The target, a coil-containing protein from unclassified Caudoviricetes: MTKHRHYDLIVAKAANMDLVVFIKLGDQWQVTGCHDNQVINIASHYDYFLCLHQHKEACLHWLKGGEIECLEGGTWLPFRRSHEWKKEAAVMNPTTKIRIKPKKEKRWIAYNRTTGSTYGTFDTKEVCEGYHPEHQHIEIEAEV

The starting design, an 80-residue minibinder: SAFEAAARAILRIMEKLTPEERAEAERILAGLGNDPPKEDVERLIEILARRGGISKDEAAQFVLQIFENGTPAFQEVRRQ

Predicted structure:
Amino acid sequence: MTKHRHYDLIVAKAANMDLVVFIKLGDQWQVTGCHDNQVINIASHYDYFLCLHQHKEACLHWLKGGEIECLEGGTWLPFRRSHEWKKEAAVMNPTTKIRIKPKKEKRWIAYNRTTGSTYGTFDTKEVCEGYHPEHQHIEIEAEV
Amino acid sequence: SAFEAAARAILRIMEKLTPEERAEAERILAGLGNDPPKEDVERLIEILARRGGISKDEAAQFVLQIFENGTPAFQEVRRQ
């Protein structure tokens, strides 16, 4: 007796019809909604992925090649897994914290050594120097 | 609706196809409701993206709408 290739995925979906289903069409991951009427339509020759609804946006971003992070012991770490779904996947757990990786850009601040005041941020050193020519100019990494 | 928009977008792109591309796209579209092979779906996405000047992701979204709603619904939009 041979199990369906997606046996675990089908069982998980049947146990929780609110799970988000993704299908890979060509090399493109898409959200499928065809299961809303208590229908499960999973074919063995397609690739699928499941996640809890709370993880939908981050999971889709990641499936499309984007970077996401998972909160581990108070630190956001890169989420580096294959796109092969497993029932133990972090995105099947409601306590998992994941996010789309914040964009970081290099910016500039001016620092007054006398007062300790900072001014900024500025896109370039030149702009920073233009506003505050008498201060120290420091490159920083900022989230945007 | 998202389905009707996708169907009309596909029909507009099909007007730009060569006769060979159109015949191939027509064959694949007719079979979407019958659990088509992965290579047929990939081929349709490639044709629509190339000739429609859209991303493969956007083409895949359109194809998924037909896949989920079925060939009879697509033919109904086409008749209109």

Let's begin with the site. The target's strands offered nonpolar Ile23 and Leu25 alongside polar Gln28 and Gln30, while its loops supplied Gly26, Thr32, His45 and Tyr46. The binder met this surface with its third helix, the loop leading into it, and its fourth helix. Every structure and binding effect I describe was computed rather than measured. From here on, residues are the binder's unless I assign them to the target.

## Trial 1: Ile45 and Lys56

We began with methionine in place of Ile45, which lay against target Leu25 from helix 3, and tyrosine in place of Lys56, which met target Gln28 from helix 4. The pair was predicted to impair binding severely. No reliable pose emerged, so I can't assign the blame.

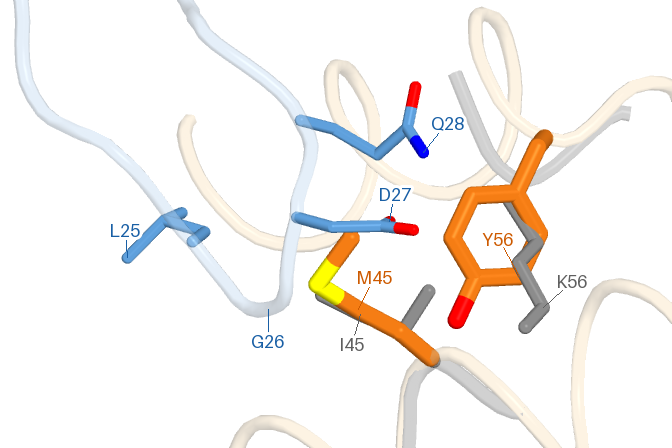
Tyr56 and Met45 overlaid on the earlier pose near target Leu25 and Gln28, with old side chains gray, new ones orange and target residues blue. The close-ups each come from a single predicted structure, whose polar contacts are dashed; only those that persist from model to model count as bonds in the text.

## Trial 2: Lys38, Ile45 and Lys56

Next came leucine in place of Lys38, whose side chain rested on target His45 and Tyr46, with glutamine in place of Ile45 and asparagine in place of Lys56. Predicted binding again suffered badly. The binder could not be placed with confidence, and the starting sequence remained our working design.

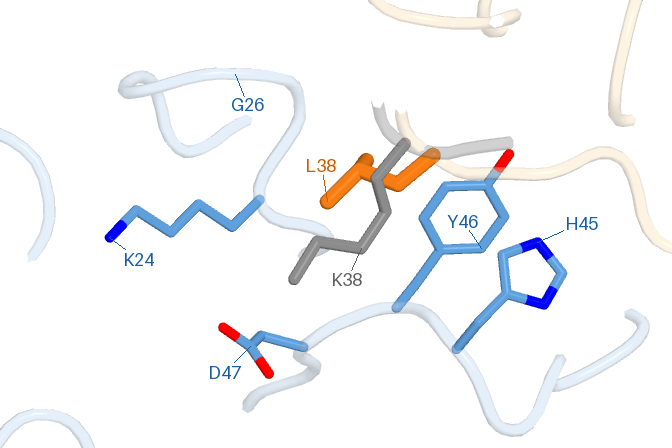
Leucine in place of Lys38, near target His45, Tyr46 and Asp47.

## Trial 3: Asp35 and Val41

In the loop, Asp35 hydrogen-bonded to target His45; on helix 3, Val41 touched target Leu25. Leucine in place of Asp35 and serine in place of Val41 were together predicted to improve binding, and both entered the working design.

Each now engaged target Tyr46, Leu35 by packing and Ser41 by a hydrogen bond. That plausibly suited tyrosine's two sides, a nonpolar ring and a polar hydroxyl.

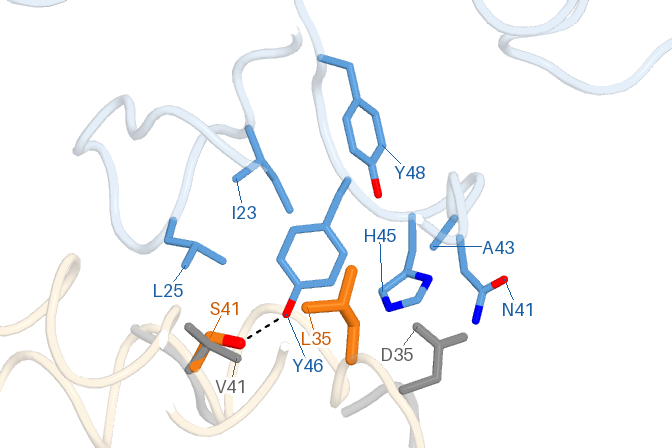
Leucine in place of Asp35 and serine in place of Val41, near target Leu25, His45 and Tyr46.

## Trial 4: Pro36 and Lys56

The backbone of Pro36 hydrogen-bonded to target His45 and Tyr46. This trial put tyrosine in place of both Pro36 and Lys56, the neighbor of target Gln28. The mutations were predicted to impair binding greatly, leaving no dependable pose. Perhaps the rings were too bulky, though neither was tested alone.

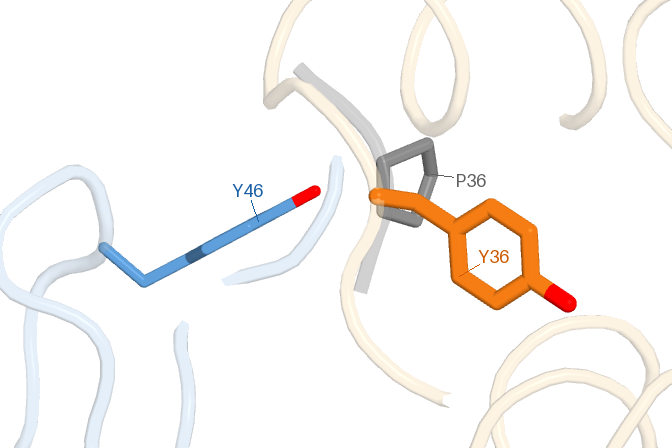
Tyrosine in place of Pro36, overlaid on the earlier pose beside target Tyr46.

## Trial 5: Asn34, Leu64 and Glu68

On helix 4, Leu64 nestled against target Ile23, Leu25 and Gln30, and Glu68 hydrogen-bonded to target Thr32 and Gly33. In went glycine in place of Leu64, glutamine in place of Glu68, and alanine in place of Asn34, which grazed target Asn41. A large loss of binding was predicted.

Gly64 hardly reached the target, Gln68 kept its packing without the hydrogen bonds, and Asp57 lost its bonds to target Gln30. Glycine probably left a hollow and may have loosened the helix.

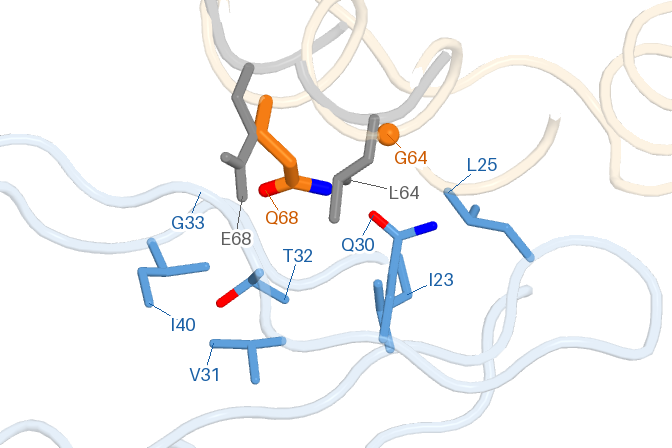
Glutamine in place of Glu68 and glycine in place of Leu64, near target Leu25, Gln30 and Thr32.

## Trial 6: Asn34, Ile45 and Gln61

Alanine in place of Asn34 returned, with phenylalanine in place of Ile45, over target Leu25, and serine in place of Gln61, which brushed target Gln30. The combination was predicted to impair binding sharply. Phe45 still met target Leu25, but Lys38 came off target His45. The larger ring may have shifted helix 3, although these contacts explain little of so large a loss.

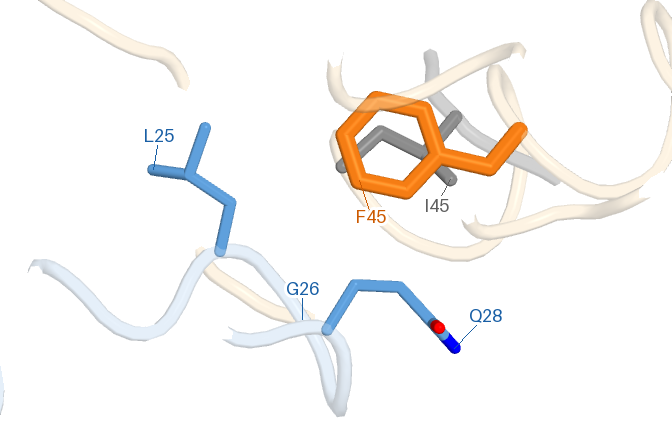
Phenylalanine in place of Ile45, near target Leu25, Gly26 and Gln28.

## Trial 7: Pro36

What about alanine in place of Pro36, the backbone partner of target His45 and Tyr46? Predicted binding was essentially unchanged, and proline stayed. Alanine preserved those bonds, and Gly33 and Asn34 added backbone bonds of their own. However, Leu35 and Ser41 let go of target Tyr46, and Lys38 of target His45, so gains and losses may have cancelled.

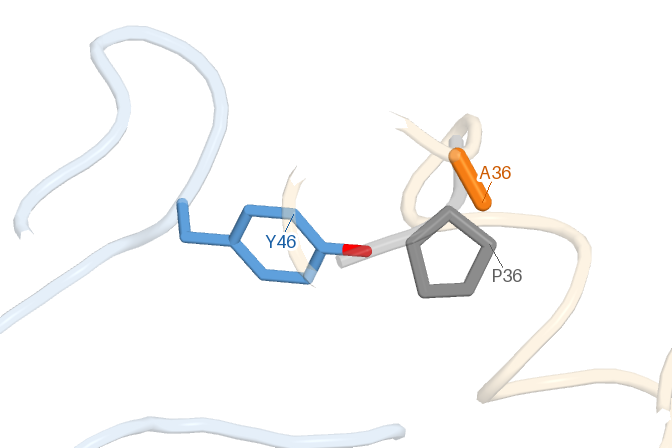
Alanine in place of Pro36, beside target Tyr46.

## Trial 8: Lys38 and Leu64

Here we had glutamate in place of Lys38, over target His45 and Tyr46, and asparagine in place of Leu64, over target Ile23 and Leu25. This was predicted to impair binding heavily, with no trustworthy pose. An acid near target Asp47 and an amide on a nonpolar patch were both plausible causes.

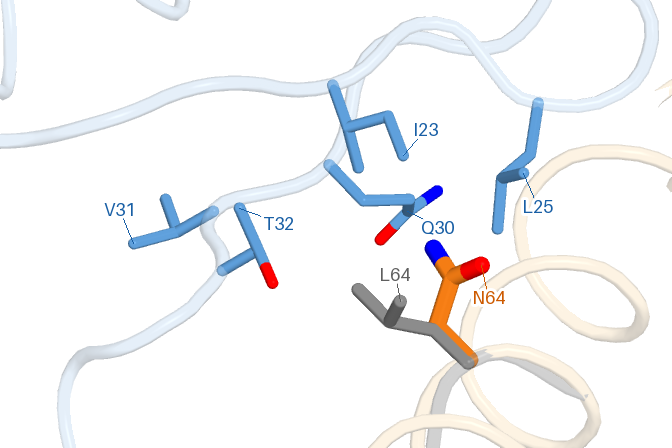
Asparagine in place of Leu64, overlaid on the earlier pose near target Ile23, Leu25 and Gln30.

## Trial 9: Thr18, Leu35 and Ile54

Aspartate in place of Leu35, which leaned on target Tyr46, came with two loop mutations away from steady contact: serine in place of Thr18 and methionine in place of Ile54. Predicted binding fell steeply.

Asp35 turned to target Ala43, Ser44 and His45, while Pro36 lost its backbone bond to target His45. New packing by Pro36 and Phe67 apparently could not compensate.

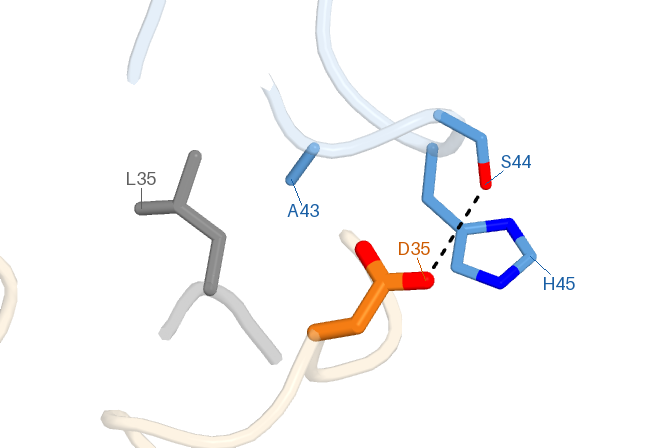
Aspartate in place of Leu35, near target Ala43, Ser44 and His45, with the old binder laid onto the new pose.

## Trial 10: Asn34, Leu35 and Arg79

Aspartate in place of Leu35 appeared again, now with aspartate in place of Asn34, near target Asn41, and asparagine in place of Arg79, which had no stable partner. The set was predicted to impair binding. Asp35 rested on target His45 rather than Tyr46. Two setbacks sharing this reversal suggested that leucine mattered, though neither isolated it.

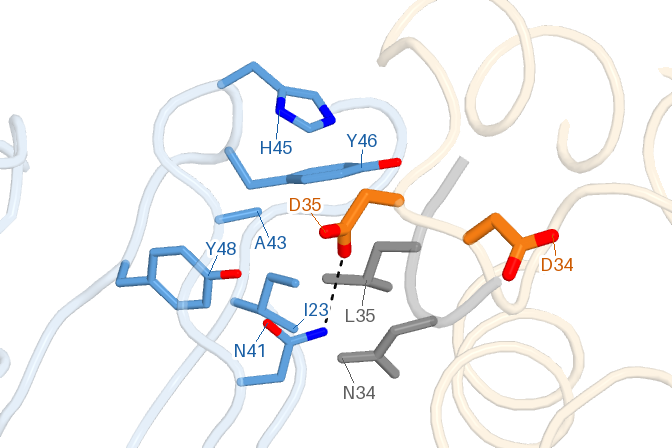
Aspartate in place of both Leu35 and Asn34, near target Asn41, His45 and Tyr46.

## Trial 11: Ile45

Methionine in place of Ile45, against target Leu25, now had a trial to itself. It made little difference to predicted binding and was not kept. The flexible chain touched both target Leu25 and Gln28. In hindsight, that cast suspicion on Tyr56 in the first trial, although the background differed.

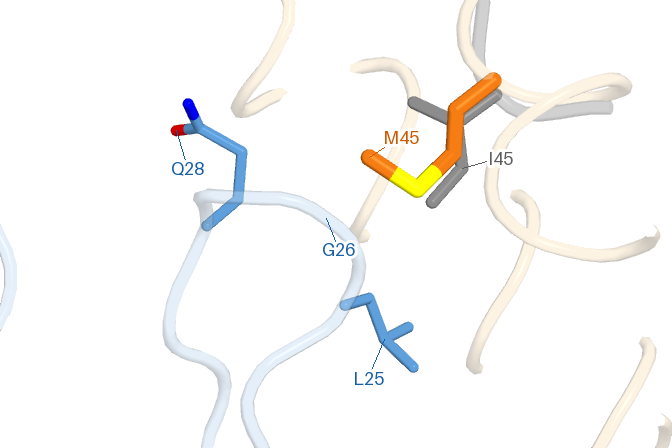
Methionine in place of Ile45, near target Leu25 and Gln28.

## Trial 12: Gln61

On helix 4, Gln61 only skimmed target Gln30. Histidine in place of Gln61 was predicted to improve binding, and it joined the working design. Yet His61 touched the same residue just as lightly. The gain belonged to this mutation, but the contacts did not explain it.

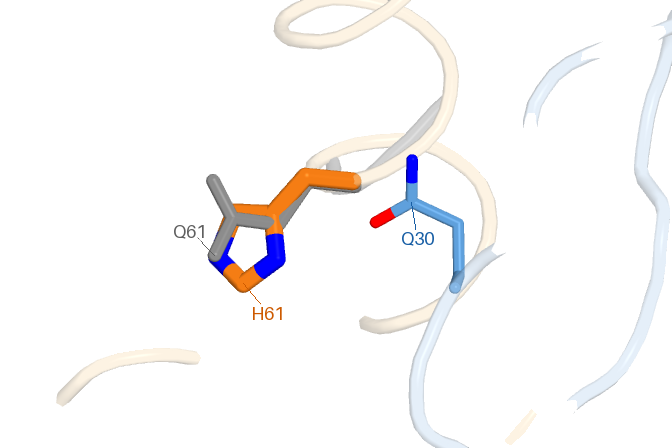
Histidine in place of Gln61, beside target Gln30.

## Trial 13: Glu42 and Ile45

Glu42 lay on target Gly26, near the similarly charged target Asp27. Asparagine in place of Glu42 was paired with valine in place of Ile45, the partner of target Leu25. Predicted binding held level, and neither was adopted.

Asn42 hydrogen-bonded to the backbone of target Gly26. Val45 also met that glycine, leaving target Leu25 to Ala60 and Val63. Relief of repulsion may have been offset by the shorter side chain.

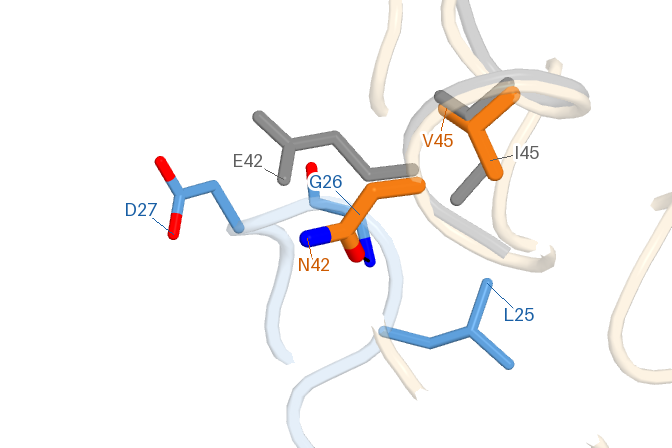
Asparagine in place of Glu42 and valine in place of Ile45, near target Leu25, Gly26 and Asp27.

## Trial 14: Arg50

Glutamate in place of Arg50 reversed a charge on helix 3, at a position without lasting target contact. The predicted effect was negligible, so arginine remained. Glu50 found no partner either, presumably lying too far from the target to matter.

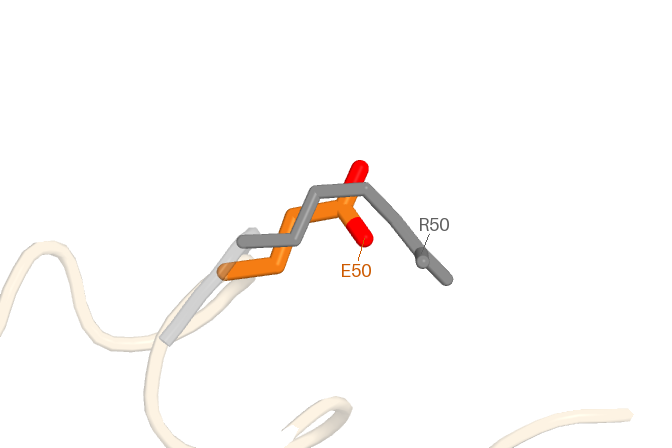
Glutamate in place of Arg50, with no target residue close enough to draw.

## Trial 15: Ser41, Lys56 and Leu64

This trial put leucine in place of Ser41, histidine in place of Lys56 and isoleucine in place of Leu64, whose respective partners included target Tyr46, Gln28 and Ile23. Together they were predicted to impair binding drastically. Without a credible pose I can only offer chemistry: leucine lacks serine's hydrogen-bonding hydroxyl, and isoleucine branches closer to the backbone than leucine.

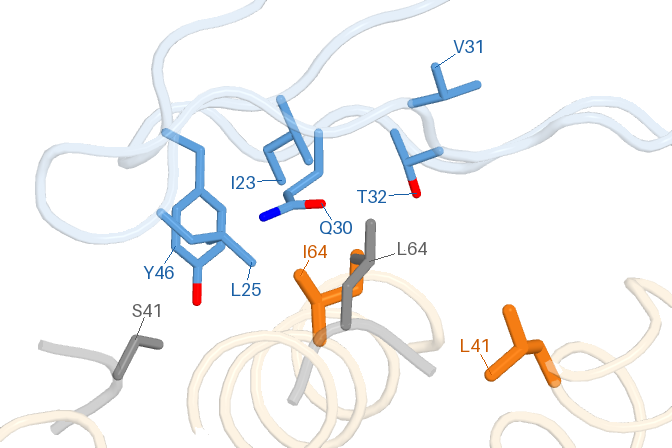
Isoleucine in place of Leu64 and leucine in place of Ser41, near target Ile23, Leu25 and Tyr46.

## Trial 16: Glu42, Ile45 and Ile47

We revisited asparagine in place of Glu42 and valine in place of Ile45, beside target Gly26 and Leu25, adding leucine in place of Ile47, which made no steady contact. Binding was predicted to stay much the same, and the working design stood. Asn42 and Val45 again engaged target Gly26, while Leu47 seemed a bystander.

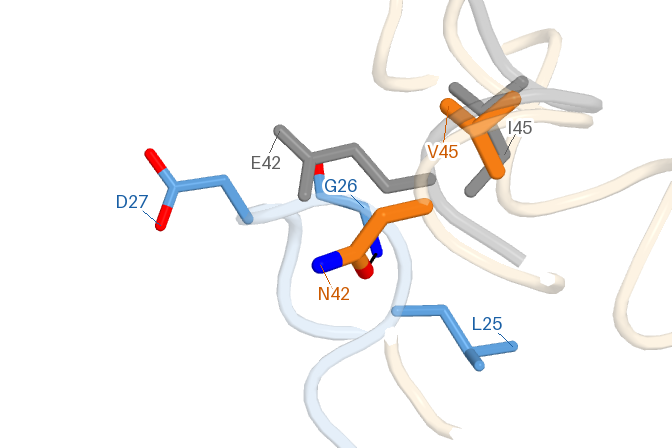
Asparagine in place of Glu42 and valine in place of Ile45, beside target Leu25, Gly26 and Asp27.

## Trial 17: Lys38, Ile45 and Phe67

By now Lys38 formed a salt bridge with target Asp47, besides its packing. Glutamate in place of Lys38 came with valine in place of both Ile45 and Phe67, which touched target Leu25, the latter faintly. These mutations were predicted to impair binding severely.

Glu38 lost the bridge and scarcely reached target His45 and Tyr46, neither valine held a contact, and Leu35 lost a backbone bond to target His45. Repulsion and reduced packing probably both contributed.

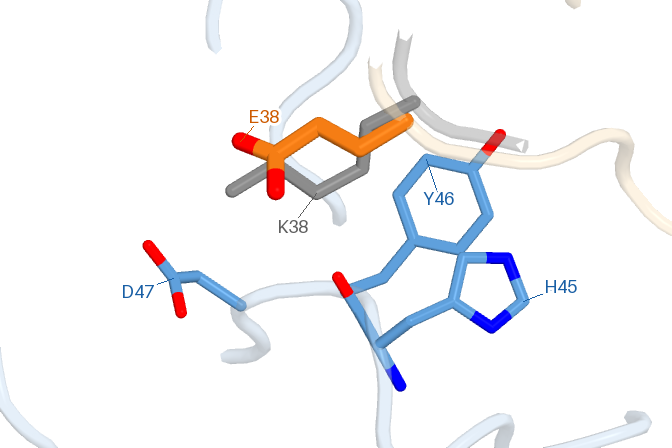
Glutamate in place of Lys38, near target His45, Tyr46 and Asp47.

## Trial 18: Pro36, Glu42 and Ala60

Little Ala60 sat against target Gln28 and Gln30. Arginine in place of Ala60 arrived with aspartate in place of Pro36, beside target Tyr46, and alanine in place of Glu42, beside target Gly26. Predicted binding was far poorer, and the pose was uncertain. My guess is that arginine lacked room, but the other mutations could share responsibility.

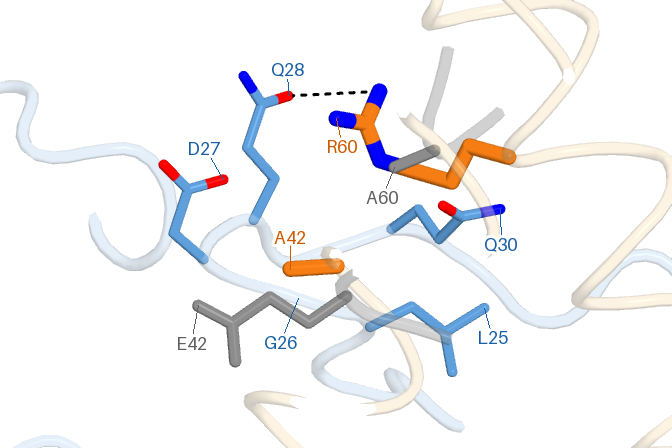
Arginine in place of Ala60 and alanine in place of Glu42, near target Gly26, Gln28 and Gln30.

## Trial 19: Glu42, Phe67 and Pro72

Asparagine in place of Glu42, near target Gly26 and Asp27, was combined with methionine in place of Phe67, which grazed target Leu25, and alanine in place of Pro72, out of contact on helix 5. The trio was predicted to improve binding, and all were kept.

Asn42 bonded to the backbone of target Gly26, Met67 settled onto target Leu25, and Ala72 stayed clear. Elsewhere, Asn34 gained a hydrogen bond to target Asn41, and Leu35 reached target Asn41 and Ala43. Removing a repelling charge while retaining Ile45 may have helped, as may methionine's flexibility.

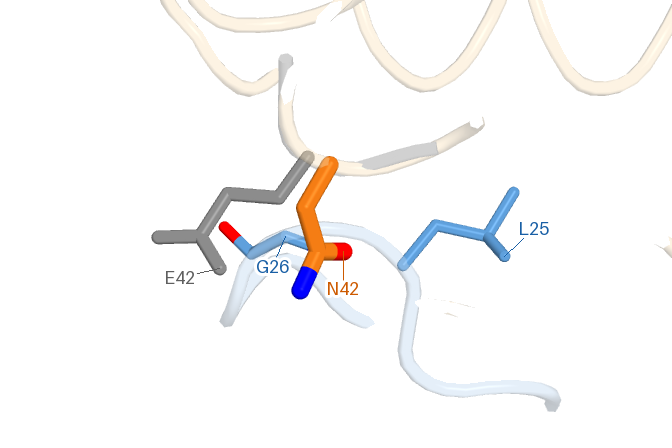
Asparagine in place of Glu42, near target Leu25 and Gly26.

## What the predictions favored

That last variant was the best overall, with far better predicted binding than the start. It carried Leu35, Ser41, Asn42, His61, Met67 and Ala72.

Its sequence: SAFEAAARAILRIMEKLTPEERAEAERILAGLGNLPPKEDSNRLIEILARRGGISKDEAAHFVLQIMENGTAAFQEVRRQ

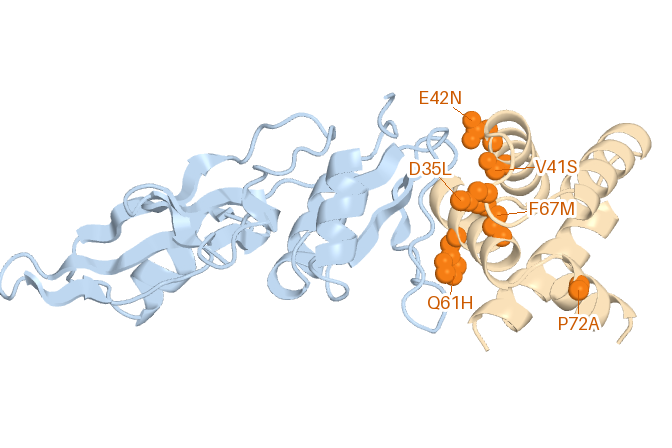
The final complex, with the target pale blue, the binder pale orange and side chains that differ from the start as orange spheres.

So what should you take away? Around target His45 and Tyr46, the predictions favored leucine at binder position 35, backbone hydrogen bonds from 36, lysine at 38 and a small hydroxyl at 41. Over target Ile23 and Leu25, they favored nonpolar cover: isoleucine or methionine at 45, leucine at 64 and methionine at 67.

Along the polar edge, the best design had a neutral amide at 42, lysine at 56, alanine at 60 and histidine at 61. Asp57 bonded to target Gln30 and Lys64, and Glu68 to target Thr32 and Gly33.

The predictions disfavored designs with acids at 35 or 38, aromatic rings at 36, 45 or 56, arginine at 60, or replacements for Leu64. Those mutations all came in combinations, so treat each as something to avoid provisionally.